# Interface edits in a minibinder against transcription elongation factor GreA

The starting design is a three-helix minibinder of 83 residues that rests its first two helices on the strands and loops of the bacterial transcription elongation factor GreA, from Pseudomonadota. All structures and binding effects described here are computed, not measured in a laboratory.

Target sequence: MGALFFGATVTVLNLDSDEEQTYRIVGDDEADFKQNLISVNSPIARGLIGKEEDDVVVIKTPGGEVEFEVIKVEYL

Starting design: SNENLSEEELNRAKAQRILQILANTAESLIERIKASGGDEALKEKLRRAKAAMERVAARKGVSLDQLIKQHADLYSRIADALQ

Co-folded model of the target and the binder:
Amino acid sequence: MGALFFGATVTVLNLDSDEEQTYRIVGDDEADFKQNLISVNSPIARGLIGKEEDDVVVIKTPGGEVEFEVIKVEYL
Amino acid sequence: SNENLSEEELNRAKAQRILQILANTAESLIERIKASGGDEALKEKLRRAKAAMERVAARKGVSLDQLIKQHADLYSRIADALQ
């Protein structure tokens, strides 16, 4: 079983901007970017599925590549 | 006055904080690699952390020579862990 799954709350550090962001991974029907609820099918969530704390990931998005470090994975 | 940091000074401060965070991540991975007897998945994570340090340094104007000098012990231990 991977570390990150549906319903996980993940905190990442954006390595370009030095900003932390927290997302909850949800289904398509529940997604709401303004509330940091991202679809499991989104590019960011796809890159984060199966990752755990201390992982460094590069995610290709339509706006370009973003690089994150996974700081914390929680199931609330 | 000392209150007017240049854009370059601010970028350098941000780079050092991010690089220290990544260096701490690399240190943790080295210890996990040792504890596991050389787990290949952990080595790949360490390679990614090292590459991230180098990409962050480049984006923030920190030369590779400066990065290596600032983290010389870490770089030596990364090489040992990846063997």
């Amino acid at each position: 079983m991977g570390a990150l799954f549906f319903g996980a709350t993940v905190t990442v550090l954006n390595l370009d901007s030095d900003e932390e962001q927290t997302y909850r991974i949800v289904g398509d029907d529940e997604a709401d970017f303004k509330q940091n609820l991202i679809s499991v099918n989104s590019p960011i969530a796809r890159g984060l599925i199966g990752k755990e704390e201390d992982d460094v990931v590069v995610i290709k998005t339509p706006g370009g590549e973003v690089e994150f470090e996974v700081i914390k994975v929680e199931y609330l | 006055s000392n209150e007017n940091l240049s854009e370059e000074e601010l970028n350098r401060a941000k780079a050092q904080r991010i690089l220290q965070i990544l260096a701490n991540t690399a240190e943790s991975l080295i210890e996990r690699i040792k504890a596991s007897g050389g787990d290949e998945a952990l080595k790949e994570k360490l390679r990614r952390a090292k590459a991230a340090m180098e990409r962050v340094a480049a984006r923030k104007g920190v030369s590779l020579d400066q990065l290596i000098k600032q983290h010389a012990d870490l770089y030596s231990r990364i090489a040992d862990a990846l063997q």

On binder helix 1, Ile18 and Leu22 lie against target Leu15, and Ile21 against target Leu13. Binder Arg17 forms a salt bridge with target Asp18, and Thr25 hydrogen-bonds to target Glu69. On helix 2, Ala52 meets target Val56, while Lys45, Arg55 and Arg59 pair with acidic target side chains. Below, residues belong to the binder unless marked as the target's.

## K14D and R17N

Modeling suggests that K14D with R17N loosens binding relative to the starting design, which remains the parent, the best design so far. Lys14 grazes target Asp18 and Arg17 pairs with it, but the variant cannot be placed reliably. Removing two positive charges and adding a negative one probably suits this acidic spot poorly.

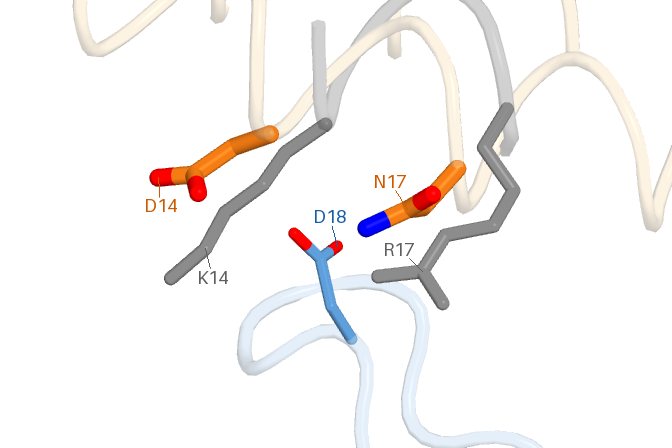
K14D and R17N beside target Asp18, with old side chains gray, new ones orange and target residues blue. The close-ups each come from a single predicted structure, whose polar contacts are dashed; only those that persist from model to model count as bonds in the text.

## K45H and V56N

With K45H and V56N, the complex is predicted to form far less readily. The parent's Lys45 bridges target Glu52 and Asp55, and its Val56 brushes target Leu15. No dependable pose emerges, but a mostly neutral histidine is plausibly a poor substitute between two carboxylates.

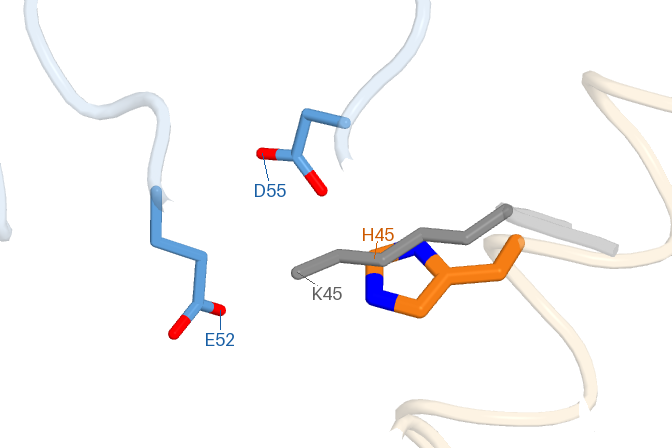
K45H near target Glu52 and Asp55, with the variant laid onto the parent's pose.

## K14Q and A49M

For K14Q with A49M, the prediction is much better binding. Where Lys14 only grazes target Asp18, Gln14 rests against it and hydrogen-bonds to the backbone of target Ser17. Met49 packs against target Val56, which alanine scarcely reaches. Elsewhere, Leu22 gains contact with target Glu69 and Arg59 bonds to the backbone of target Leu15, although Lys45 loses its bridge to target Asp55. A closer fit at either edited site could explain the gain. Both edits carry forward.

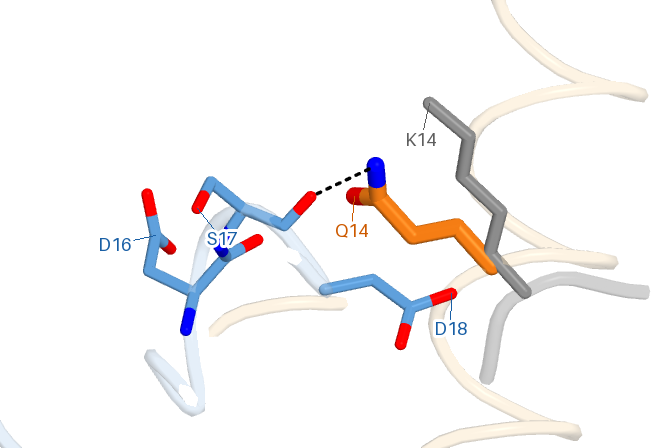
K14Q beside target Asp16, Ser17 and Asp18.

## I18N and M49V

In the calculations, I18N with M49V appears to compromise binding severely. The parent's Ile18 covers target Leu15 and Asp18, and Met49 reaches target Val56. The variant's placement is uncertain, but polar asparagine and shorter valine may weaken the nonpolar contacts of both helices.

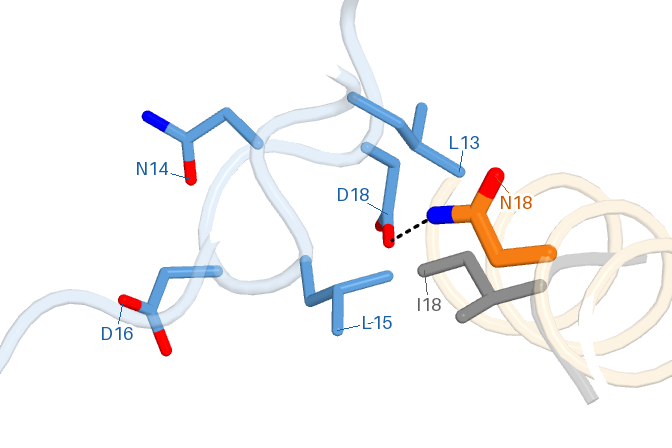
I18N near target Leu13, Leu15 and Asp18.

## I21F and V56F

The modeled complex suggests that I21F with V56F greatly loosens binding. Phe21 trades isoleucine's contact with target Leu13 for target Glu69 and Ile71, while Phe56, like the valine it replaces, only skims the surface. New salt bridges form elsewhere, but Arg17 loses its bridge to target Asp18 and Ile18 leaves target Leu15. The added bulk may unseat helix 1.

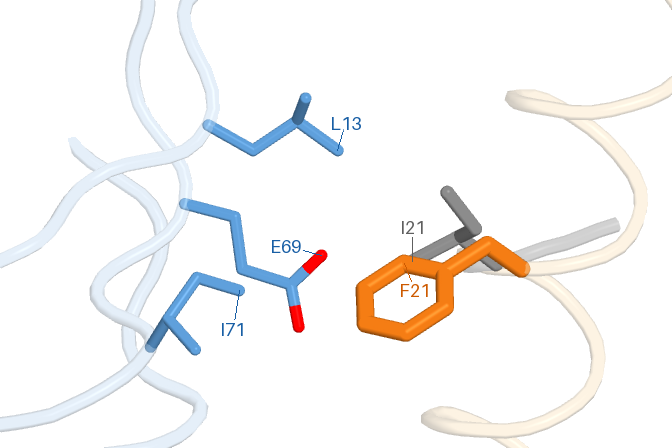
I21F among target Leu13, Glu69 and Ile71.

## L22H and R48H

If the binder takes L22H and R48H, the complex is expected to form far less readily. His22 hydrogen-bonds to target Glu69 but gives up leucine's packing against target Leu15. His48 bonds to target Glu67, replacing arginine's bridge to target Asp55. The pose shifts, and Ile18 and Ile21 also lose their target leucines, a loss that the new polar contacts apparently cannot offset.

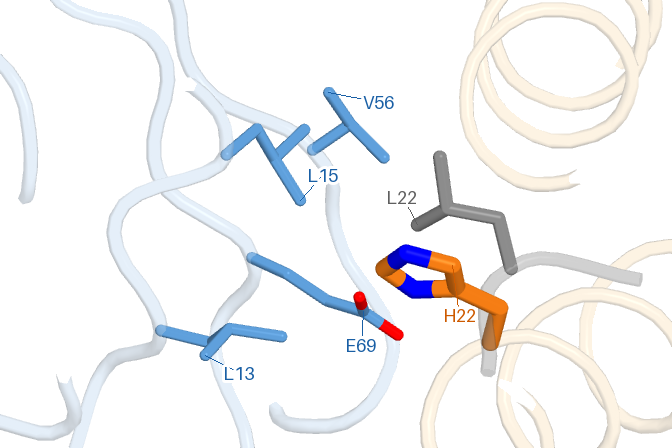
L22H near target Leu13, Leu15, Val56 and Glu69.

## R17Y and T25K

For R17Y with T25K, the forecast is much worse binding. In the parent, Arg17 pairs with target Asp18, and Thr25 touches target Asp54 and bonds to target Glu69. The variant has no trustworthy pose, so lost charge at 17 and crowding at 25 are only possible causes.

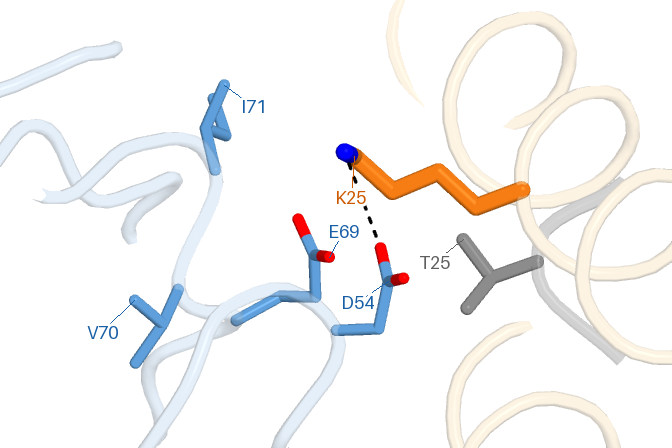
T25K near target Asp54, Glu69 and Ile71.

## I18H and I21D

As computed, I18H with I21D appears to impair binding heavily. The two isoleucines cover target Leu15 and Leu13, whereas their replacements cannot be located with confidence. Polar groups probably match these leucines poorly, and aspartate adds negative charge near an acidic surface.

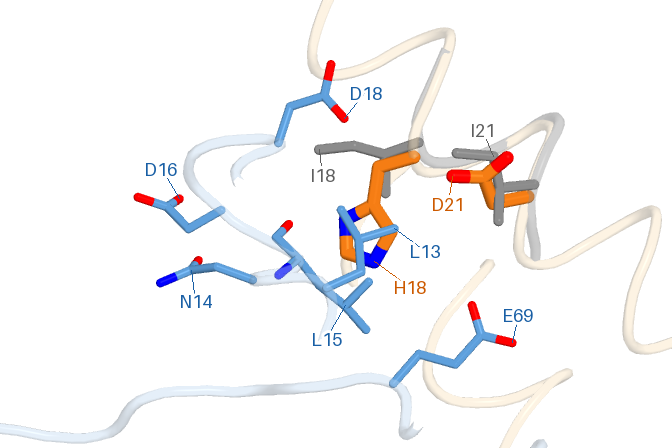
I18H and I21D near target Leu13, Leu15 and Asp18, with the variant laid onto the parent's pose.

## A52F and R59H

Modeling suggests that A52F with R59H loosens binding sharply. Ala52 sits against target Val56, while Arg59 bridges target Asp16 and Glu67 and bonds to the backbone of target Leu15. The new complex is poorly defined. Phenylalanine may be too large, and histidine is unlikely to keep both salt bridges.

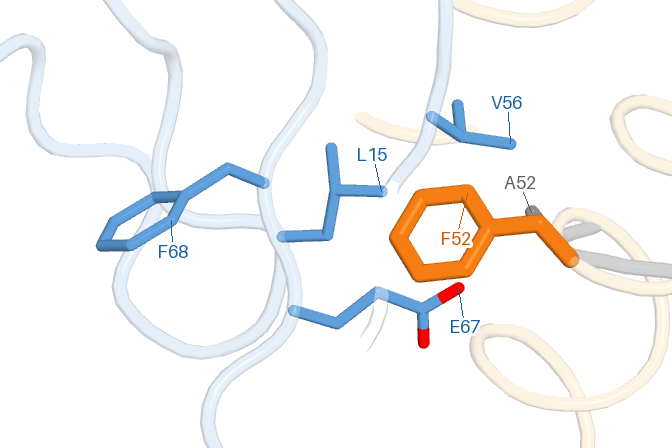
A52F near target Leu15, Val56 and Glu67, with the variant laid onto the parent's pose.

## R48A and Q70R

With R48A and Q70R, the complex is predicted to form more readily. Ala48 gives up arginine's bridge to target Asp55 and just brushes target Val56, while Lys45 regains its own bridge to that aspartate. The two basic residues may have been competing for one partner. Position 70, on helix 3, has no steady target contact before or after, although Arg70 preserves the binder's net charge. Both edits enter the parent.

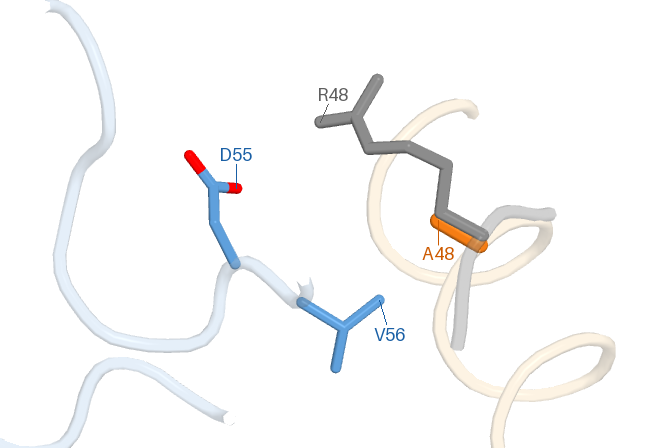
R48A beside target Asp55 and Val56.

## R17M and A52L

For R17M with A52L, much worse binding is expected. Methionine cannot reproduce the salt bridge from Arg17 to target Asp18, and leucine may crowd the place where Ala52 meets target Val56. No reliable structure is available to distinguish these explanations.

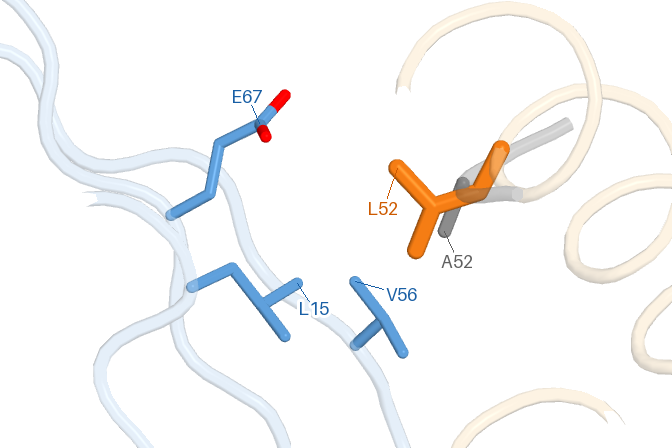
A52L near target Leu15, Val56 and Glu67.

## Q14Y and R17H

In the model, Q14Y with R17H appears to compromise binding. Both new rings lie against target Asp18, but Tyr14 lacks glutamine's bond to the backbone of target Ser17, and His17 offers a hydrogen bond in place of a salt bridge. Packing alone seems insufficient at this polar stretch.

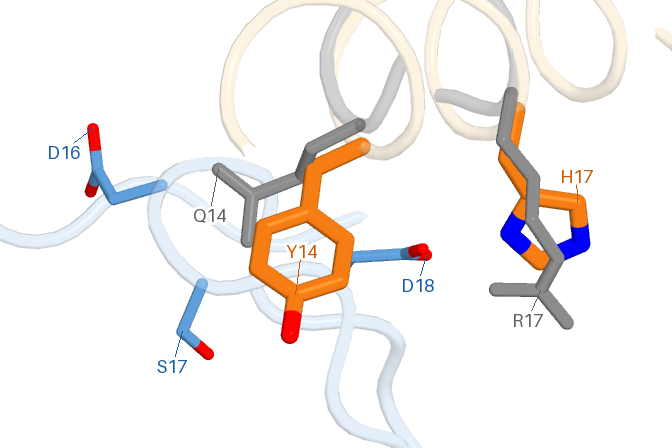
Q14Y and R17H beside target Asp16, Ser17 and Asp18.

## I21Y and R32H

The modeled complex suggests that I21Y with R32H leaves binding about the same. Tyr21 keeps the contact with target Leu13 and adds target Glu69, while His32 loses arginine's bridge to target Asp54. The effects may cancel or may both be small. The parent is retained.

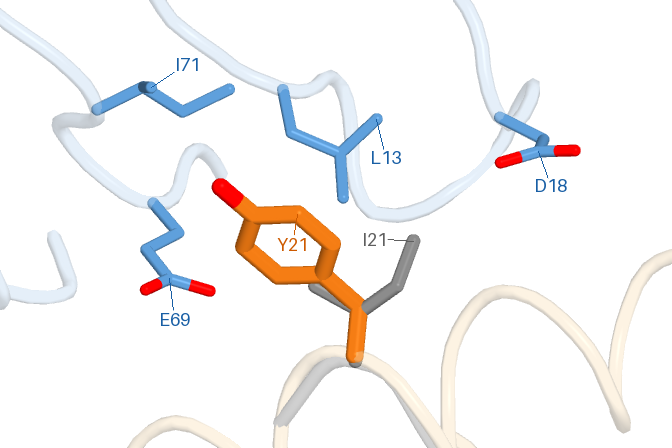
I21Y near target Leu13, Glu69 and Ile71.

## I21M and R55V

If the binder takes I21M and R55V, the complex is expected to form far less readily. The parent's Ile21 contacts target Leu13 and Arg55 pairs with target Glu67, but the variant's arrangement is unresolved. Valine's inability to form that salt bridge is a plausible cause, though methionine may contribute.

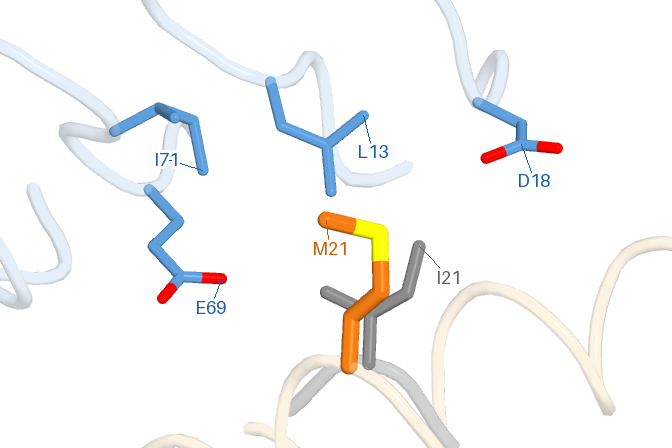
I21M near target Leu13, Asp18 and Glu69.

## T25Y and V56Y

For T25Y with V56Y, the prediction is worse binding. Tyr25 lies against target Glu69 without threonine's hydrogen bond or its contact with target Asp54. Tyr56 engages target Leu15 more fully than valine does and bonds to target Asp18, which loses its bridge to Arg17. The rings seem to add contacts at the expense of better ones.

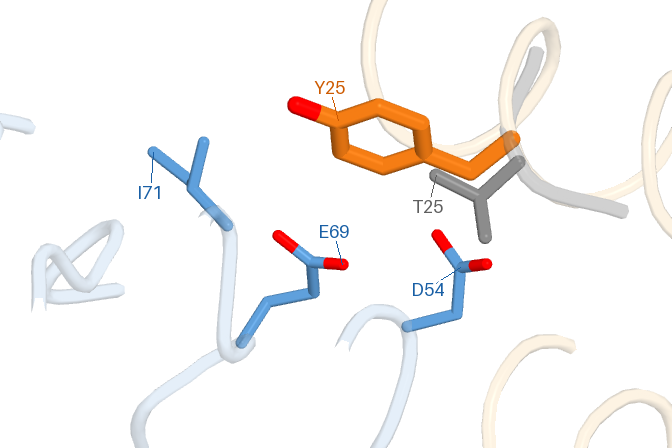
T25Y near target Asp54, Glu69 and Ile71.

## I21T and V62I

As computed, I21T with V62I appears to boost binding. Thr21 contacts target Leu13 as isoleucine does, and loop residue 62 makes no lasting target contact in either form. Thr25 gains packing against target Glu69, perhaps because a smaller neighbor lets it settle closer, but the contacts explain little else. Both edits carry forward.

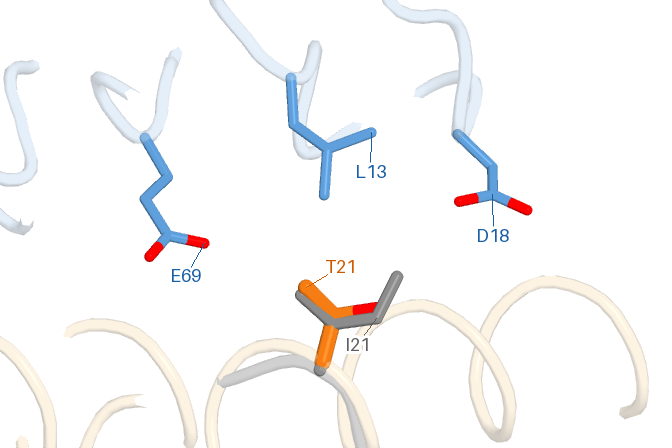
I21T near target Leu13, Asp18 and Glu69.

## R32N and A52M

The modeled complex suggests that R32N with A52M loosens binding. Met52 extends alanine's contact with target Val56 to target Leu15, Val57 and Glu67, while Asn32 drops the salt bridge to target Asp54. That bridge is also absent from the neutral design containing R32H, so methionine's bulk may be a cost despite its wider reach.

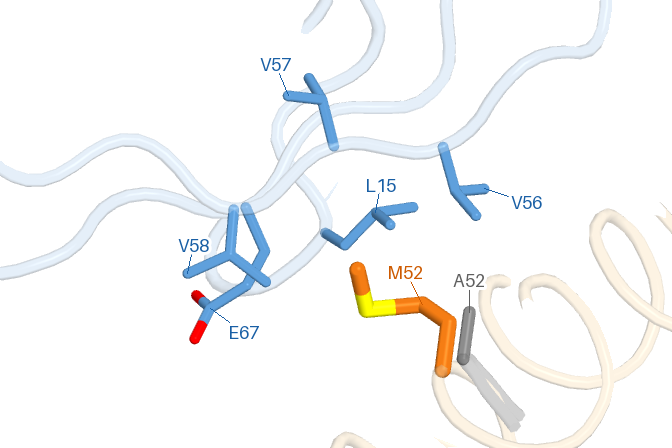
A52M among target Leu15, Val56, Val57 and Glu67.

## N11R and Q66E

With N11R and Q66E, the complex is predicted to form about as readily. Neither position holds a steady target contact before or after, which probably accounts for the result. The edits are not kept.

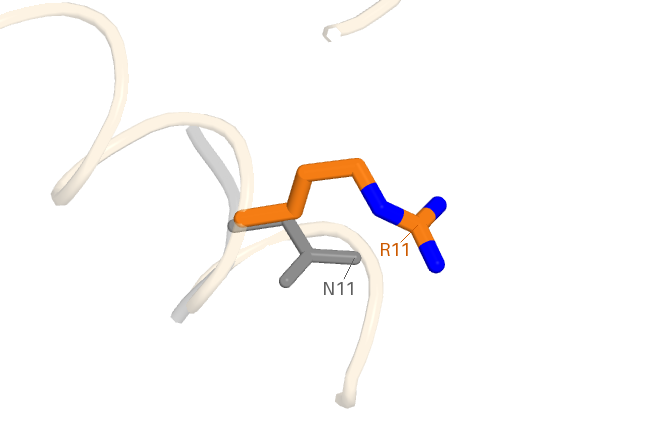
N11R, with no target residue close enough to be drawn.

## I18R and R55K

For I18R with R55K, much worse binding is expected. In the parent, Ile18 covers target Leu15 and Asp18, and Arg55 bridges target Glu67. The variant finds no convincing pose. Arginine at 18 may put charge against a nonpolar patch, and lysine at 55 may lack the necessary reach.

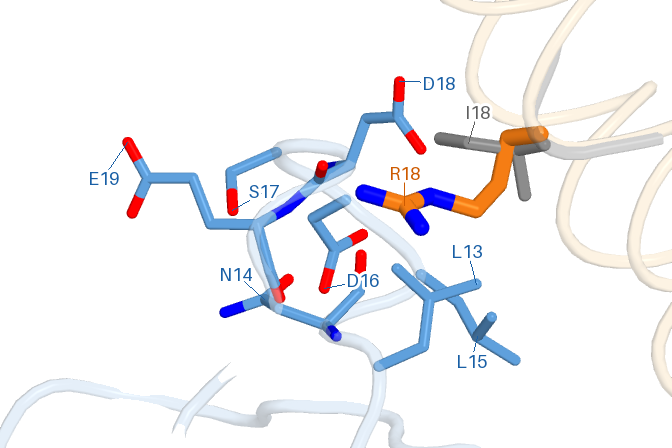
I18R near target Leu13, Leu15 and Asp18.

## The final design and the target's preferences

The best design carries K14Q, I21T, R48A, A49M, V62I and Q70R. It has a confidently modeled interface and is predicted to bind far better than the starting design.

Final design: SNENLSEEELNRAQAQRILQTLANTAESLIERIKASGGDEALKEKLRAMKAAMERVAARKGISLDQLIKRHADLYSRIADALQ

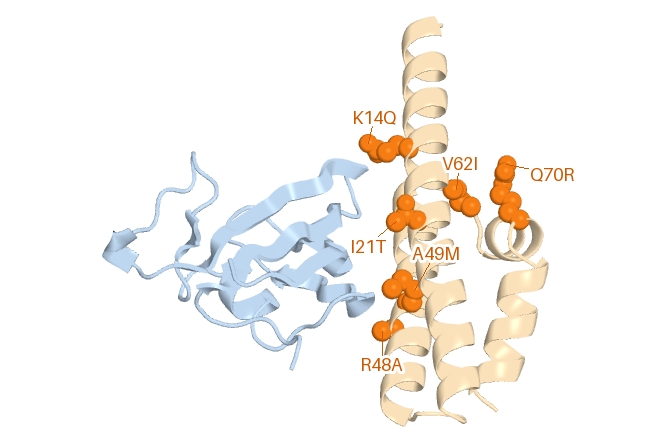
The final complex, with the target pale blue, the binder pale orange and side chains that differ from the start as orange spheres.

Because every edit is paired with another, preferences at single positions are inferences. The predictions favor a nonpolar center, with Ile18 and Leu22 on target Leu15, and a long Met49 and small Ala52 on target Val56. Position 21 accepts isoleucine, tyrosine or threonine, each touching target Leu13.

Around this center, they favor positive side chains facing target acids: Arg17 at target Asp18, Lys45 at target Glu52 and Asp55, Arg55 at target Glu67, and Arg59 at target Asp16 and Glu67. Neutral polar Gln14 and Thr25 add hydrogen bonds to target Ser17 and Glu69. The predictions disfavor replacing those basic residues, placing polar groups at 18 or 22, and adding bulk at 25, 52 or 56, even when the larger side chain touches more of the target.